Reading a Minibinder Interface, One Mutant at a Time

The target is ADP-ribose pyrophosphatase from Bacillales.

Target sequence: MKHLVKVLVLHNNEIVVIEQFRRSLNRRTIELPGGNLNPGEDVVSAAKRELREETGLVCGTLIGLGEYLNTNGTIKVNFFFTKDILEEREQQLDEDEDILVQRHSVAEAFQYVHTGKWEDVRLAMSLYIARSKRLL

Starting minibinder: SEEGILNLLKIVLKSKEENGAAYFLSLMLIEEVIKSNSKRVHKLAKKVVKKFEKEDTPEFKKAKKKIEKL

All structures and binding outcomes here are computed, not measured, and may be mistaken.

1. This mutant combines G4N in the binder's first helix with A21I and A22Y in its second. G4 grazes target H114, A22 grazes target V121, and A21 rests against target V121, R122 and M125. Is it predicted to bind more or less avidly than the baseline, our best design so far? Result: Far less avidly, and the starting design stays the baseline. No reliable bound arrangement emerges. All three changes add bulk, so crowding is plausible, but none can be singled out.

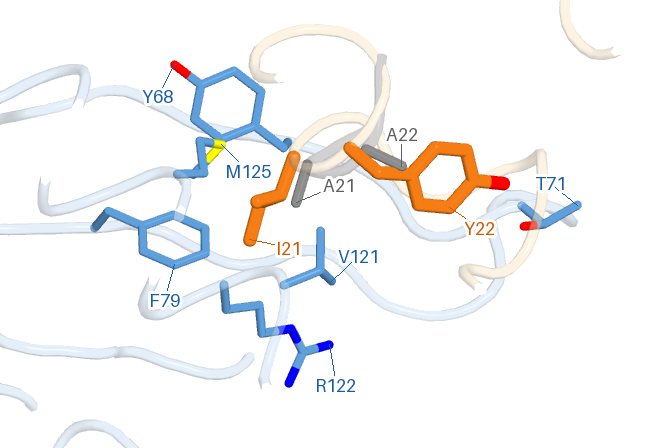
A21I and A22Y, laid onto the earlier design's pose near target Y68, V121, R122 and M125, with old side chains gray, new ones orange and target residues blue. Here and below, any dashes link polar atoms that lie close in one sampled model; the text follows the consensus of the predictions, so the two can differ.

2. A21M alone lengthens the side chain lying against target V121, R122 and M125. Does it leave predicted binding intact? Result: No, it impairs it severely and is dropped. The binder has no trustworthy placement on the target. Methionine is flexible and suits nonpolar surroundings, so the trouble is probably its size.

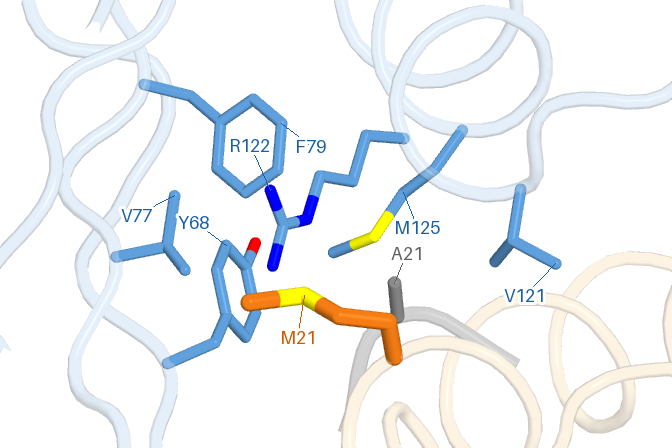
A21M beside target Y68, V121, R122 and M125.

3. N19D comes with A21F. Binder N19 leans on target T71 and hydrogen-bonds to it through its backbone, while A21 meets target V121, R122 and M125. Can you say whether the pair raises predicted binding? Result: It doesn't; it lowers it, and the baseline stands. F21 reaches target Y68, N70, I75 and V77 but leaves V121, and D19 gives up the bond to T71. Binder Y23, L25 and M28 gain contacts, yet I11 and S15 lose their hold around target V121. The ring may win its new neighbors by pushing the binder out of position.

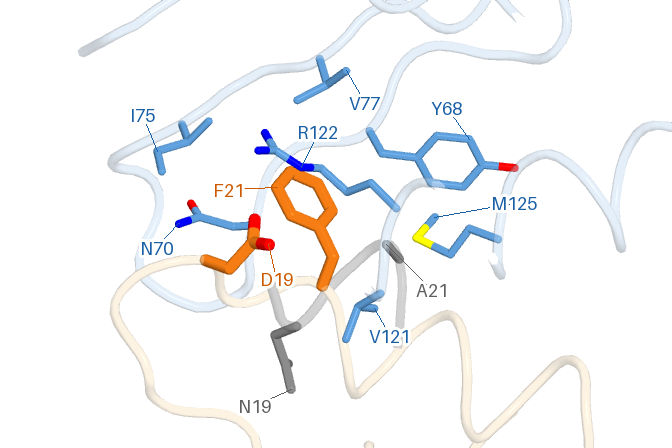
N19D and A21F with target Y68, N70, I75, V77, R122 and M125.

4. E18D shortens an acidic side chain in the loop between the binder's first two helices. E18 lies against target V121 and R122 and forms a salt bridge with R122. Is this mutant worth synthesizing if the goal is tighter binding? Result: Likely so, as predicted binding improves, and it becomes the baseline. D18 keeps the same partners and the salt bridge, so the contacts don't explain the gain. Aspartate has one fewer rotatable bond and may hold the charge in place more readily.

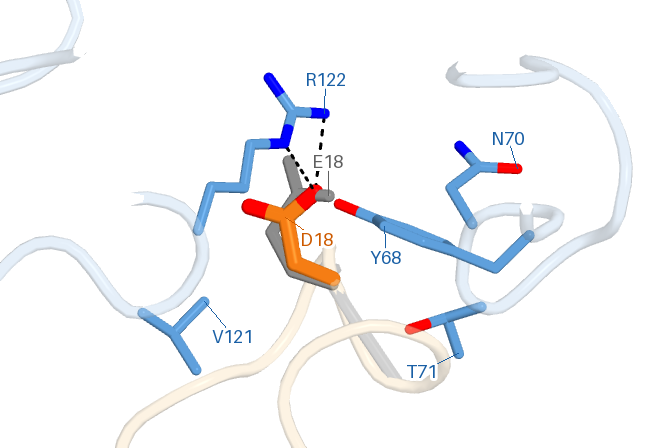
E18D next to target T71, V121 and R122.

5. A21M is now tried alongside D18. In this baseline, A21 touches target Y68 as well as V121, R122 and M125. Would it be a step backward? Result: Yes, predicted binding worsens greatly, and alanine stays. Again no dependable complex emerges. The same result in two backgrounds suggests that there is little spare room at binder position 21.

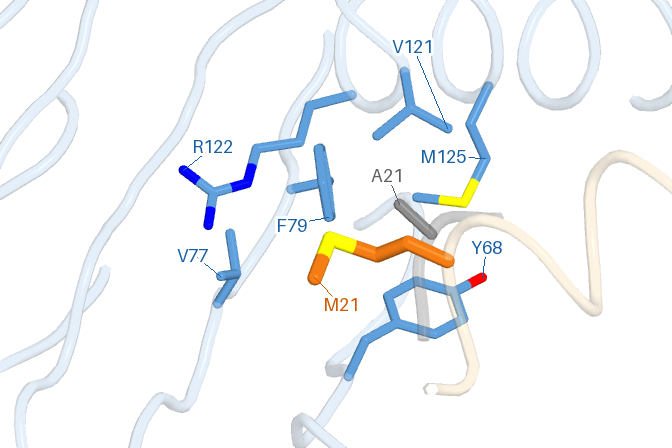
A21M, in the design carrying D18, near target Y68, V121, R122 and M125.

6. M28L puts a branched side chain in the binder's second helix, where methionine rests on target Y128. Would you expect the mutant to bind more or less avidly than the baseline? Result: About equally avidly, by prediction, so M28 is kept. L28 stays on target Y128 and also touches I129. This nonpolar patch seems content with either medium-sized hydrophobic residue.

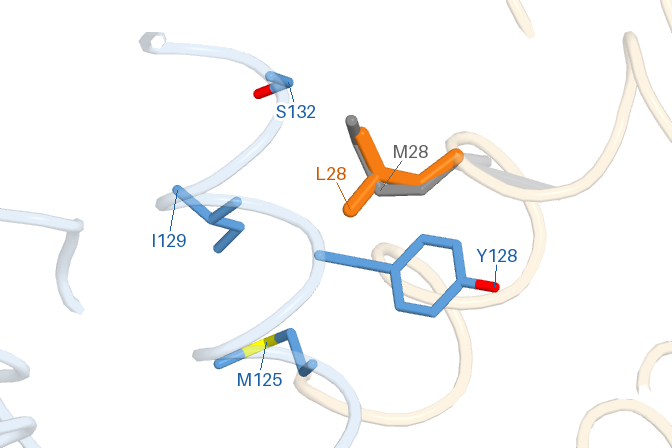
M28L facing target M125, Y128 and I129.

7. K16T and D18E both alter the binder's loop. The backbone of K16 hydrogen-bonds to target T71, while D18 contacts target V121 and pairs with R122. Does modelled binding survive intact? Result: No, it suffers badly, and both changes are discarded. Neither new residue keeps a steady contact. Binder E17 and N19 also lose their bonds to target T71, and F24 leaves target M125, although N7 picks up target T115. Glutamate formed the salt bridge in the starting design, so the branched threonine may be reshaping the loop, but it is not tested alone.

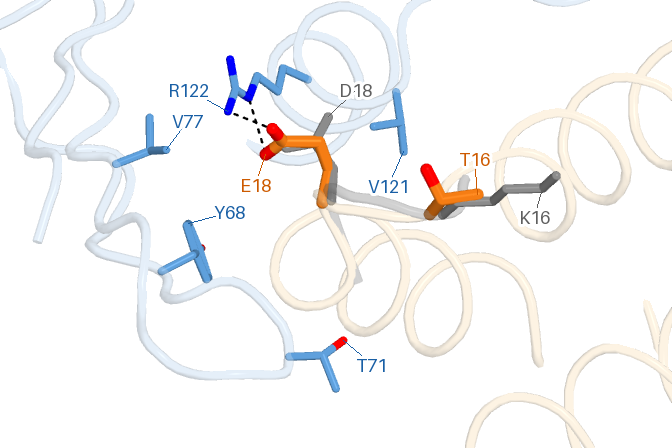
K16T and D18E near target T71, V121 and R122.

8. This mutant carries D18E, F24W and M28R. D18 makes the salt bridge with target R122, and in the second helix F24 rests on target M125 and M28 on target Y128. Do these changes raise predicted binding? Result: They don't; they lower it sharply, and none is kept. The binder cannot be placed with confidence. Besides undoing an earlier gain, the mutant brings a larger ring and a positive charge to a mostly nonpolar surface, and any of these could contribute.

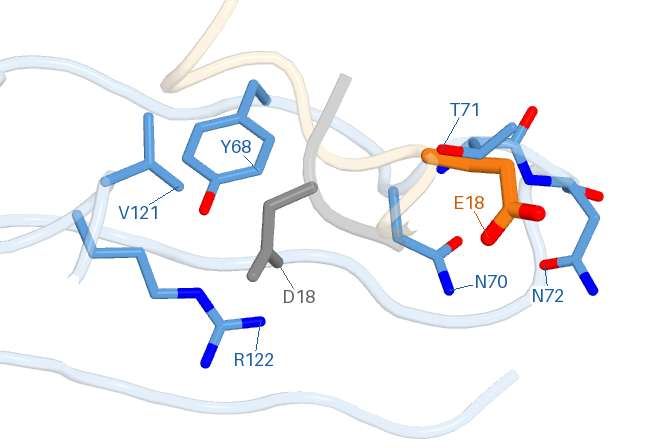
D18E, laid onto the earlier design's pose, near target T71, V121 and R122.

9. I34V trims a residue farther along the binder's second helix that has no lasting contact with the target. Is it worth making for the sake of tighter binding? Result: Probably not; predicted binding looks unchanged, and I34 remains. Valine does not engage the target either, so this small change away from the interface apparently matters little.

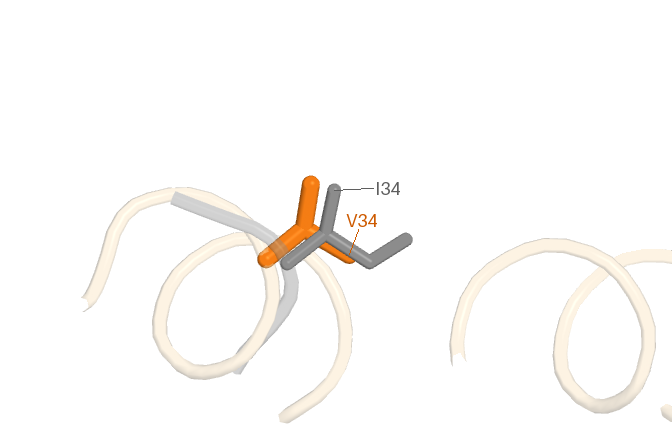
I34V, with no target residue close enough to be drawn.

10. N19H and A21W put rings near the start of the binder's second helix. N19 touches target T71 and bonds to it through its backbone, and A21 sits among target Y68, V121, R122 and M125. Would this set the binder back? Result: Yes, computed binding is far worse, and the baseline holds. No convincing bound structure is found. Tryptophan is the likelier cause, since methionine already seems too large at position 21, though histidine's share is unknown.

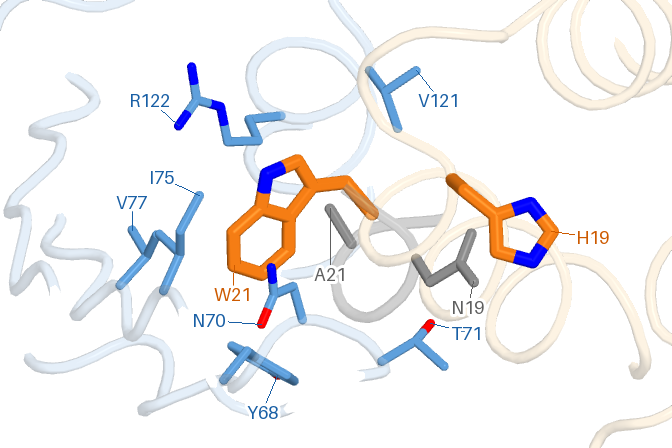
N19H and A21W among target Y68, N70, T71, V121 and R122.

11. F24W, L25I and E32L all lie in the binder's second helix. F24 contacts target M125, L25 nestles against target A124, M125 and Y128, and E32 only brushes Y128. Is the mutant predicted to bind more avidly or less? Result: Much less avidly, so it is set aside. Its position on the target is uncertain. Tryptophan may be too bulky, or isoleucine, which branches closer to the backbone than leucine, may fit poorly. The three effects cannot be separated.

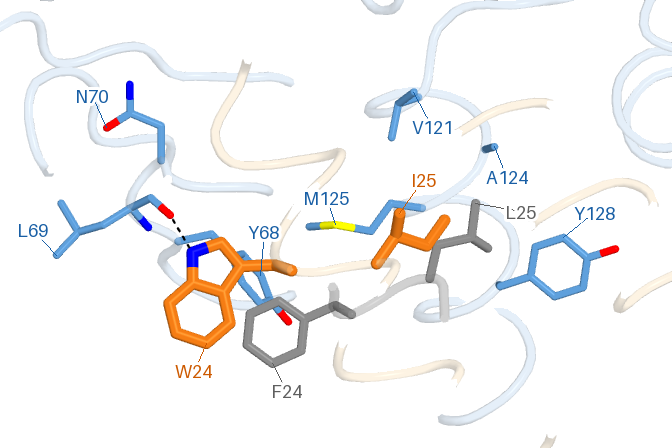
F24W and L25I with target Y68, A124, M125 and Y128.

12. L25R replaces the binder leucine that lies against target A124, M125 and Y128. Does it leave computed binding intact? Result: No, it impairs it heavily, and leucine is retained. No credible docked structure results. Arginine probably has to bury its charge among these largely nonpolar side chains, with no acidic partner to compensate.

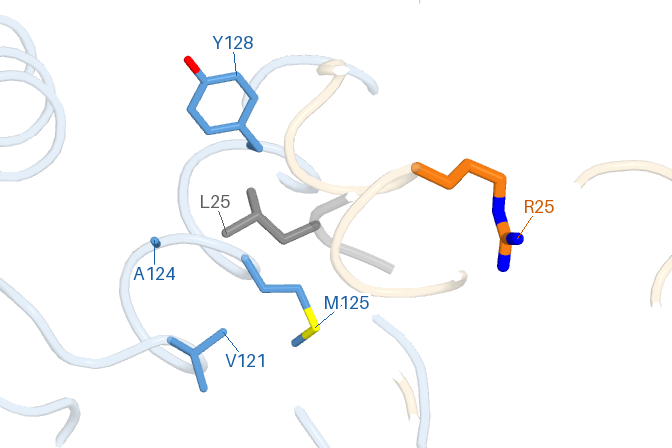
L25R, laid onto the earlier design's pose, beside target V121, A124, M125 and Y128.

13. L8G removes a side chain from the binder's first helix, where leucine meets target V113, H114 and Y128. Can you tell whether it raises predicted binding? Result: It doesn't; it lowers it steeply, and L8 stays. The binder has no well-defined place on the target. Glycine takes away hydrophobic contact and tends to loosen helices, and both effects may be at work.

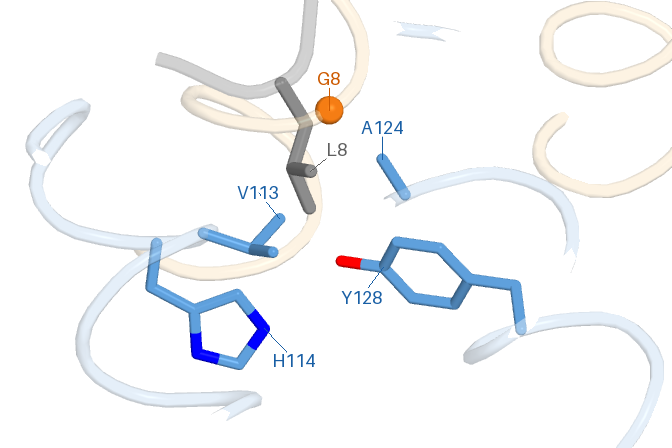
L8G opposite target V113, H114 and Y128.

14. E17Q removes a charge from the binder's loop. E17 shares a backbone-to-backbone hydrogen bond with target T71. Would this mutant repay synthesis if you want tighter binding? Result: Probably not; modelled binding is about the same, and the baseline is unchanged. Q17 makes the same bond. Because that bond uses only main-chain atoms, the side-chain charge seems dispensable.

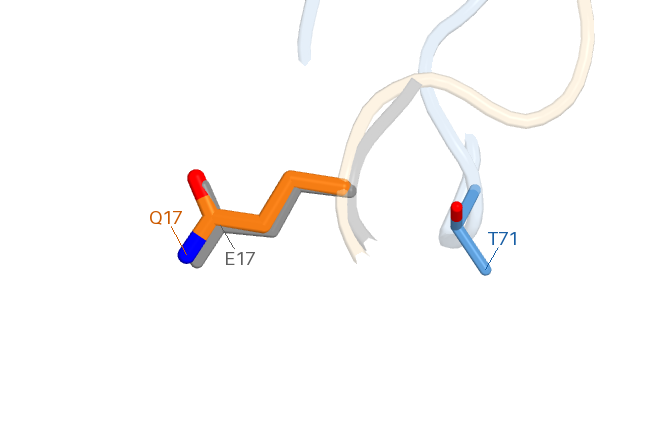
E17Q beside target T71.

15. E17D in the loop joins F24Q and S26G in the second helix. E17 has its backbone bond to target T71, F24 rests on target M125, and S26 has no stable target contact. Would this be a step backward? Result: No, it is a predicted step forward, and all three changes enter the baseline. Q24 contacts target Y68 as well as M125, while G26 still has no steady partner. D17 loses the T71 bond and merely skims target N70. Slender, polar glutamine may fit beside the tyrosine better than a ring does, but no change can take the credit alone.

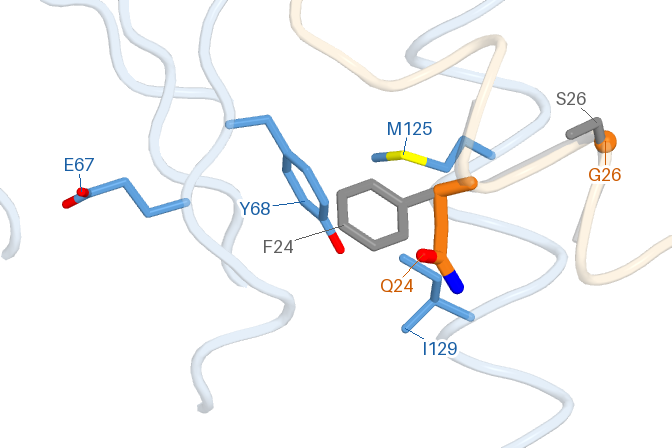
F24Q and S26G near target E67, Y68, M125 and I129.

16. N19L is paired with Q24Y. In this baseline, N19 only grazes target L69 and N70, and Q24 lies against target Y68 and M125. How avidly is the mutant expected to bind, compared with the baseline? Result: Far less avidly, and neither change is adopted. L19 reaches target T71, while Y24 keeps Y68 but loses M125. As in the tryptophan mutants, a large ring at position 24 may fit badly, though each of these mutants carries other changes too.

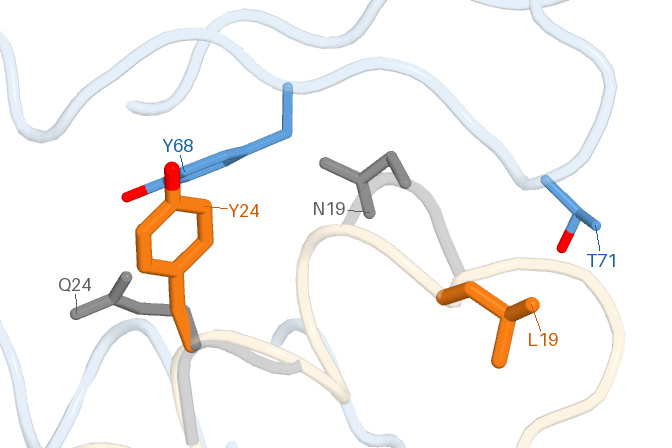
N19L and Q24Y with target Y68 and T71, the old binder laid onto the new pose.

17. K16L in the loop is combined with N19Y at the start of the second helix. K16 now has only a glancing contact with target T71, as N19 does with target L69 and N70. Does the pair leave predicted binding intact? Result: Yes, and it improves it greatly, giving a new baseline. The backbones of L16, D17 and Y19 all hydrogen-bond to target T71, and Y19 also leans against it. The new side chains may settle the loop into a shape that presents its backbone to T71, although their separate contributions are unknown.

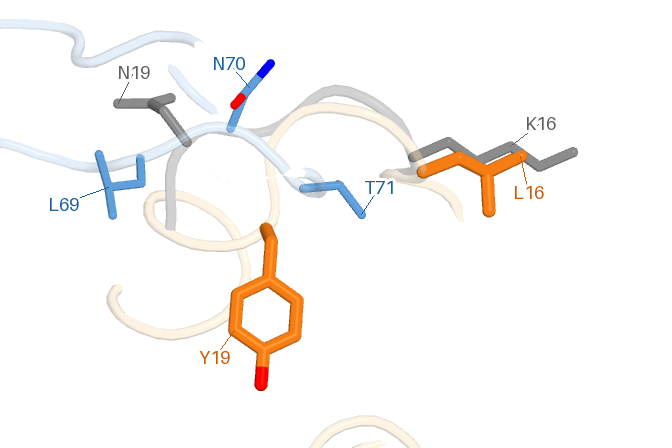
K16L and N19Y with target L69, N70 and T71, the old binder laid onto the new pose.

That mutant is the best design overall. It carries K16L, E17D, E18D, N19Y, F24Q and S26G, has a confidently modelled interface, and is predicted to bind far better than the starting design.

Final sequence: SEEGILNLLKIVLKSLDDYGAAYQLGLMLIEEVIKSNSKRVHKLAKKVVKKFEKEDTPEFKKAKKKIEKL

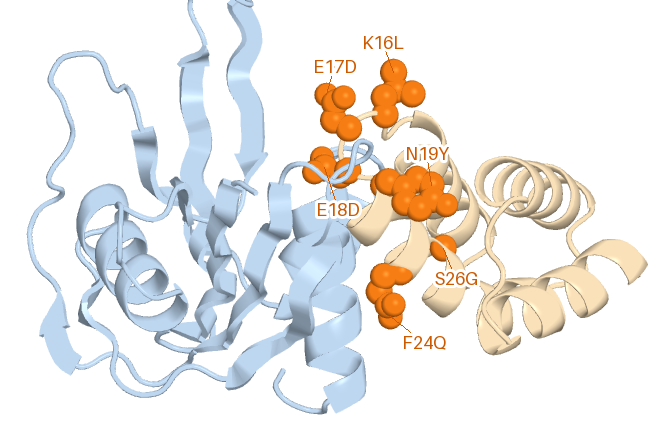
The whole final complex, with the target pale blue, the binder pale orange and side chains that differ from the start as orange spheres.

The predictions favor a binder that covers the target's nonpolar helical surface while fastening its own backbone to the target's 69–71 segment. Binder L8 meets target V113, H114 and Y128, and L25 meets target A124, M125 and Y128. Leucine is favored at both, and methionine or leucine serves at binder position 28, against target Y128 and I129. Binder N7, I11, S15 and L29 round out this surface, though they go untested.

Around the loop, the predictions favor a short acidic residue at binder position 18 for target R122, and backbone bonds from binder 16, 17 and 19 to target T71 and from G20 to target L69. Leucine at 16 with tyrosine at 19 is the best combination tried. Binder position 21 should stay as small as alanine, and glutamine at 24 appears to suit target Y68 and M125.

They disfavor bulk at binder position 21, glycine at 8 and arginine at 25. Less certainly, because these changes come only in combinations, they also disfavor threonine at 16, tryptophan or tyrosine at 24, and arginine at 28.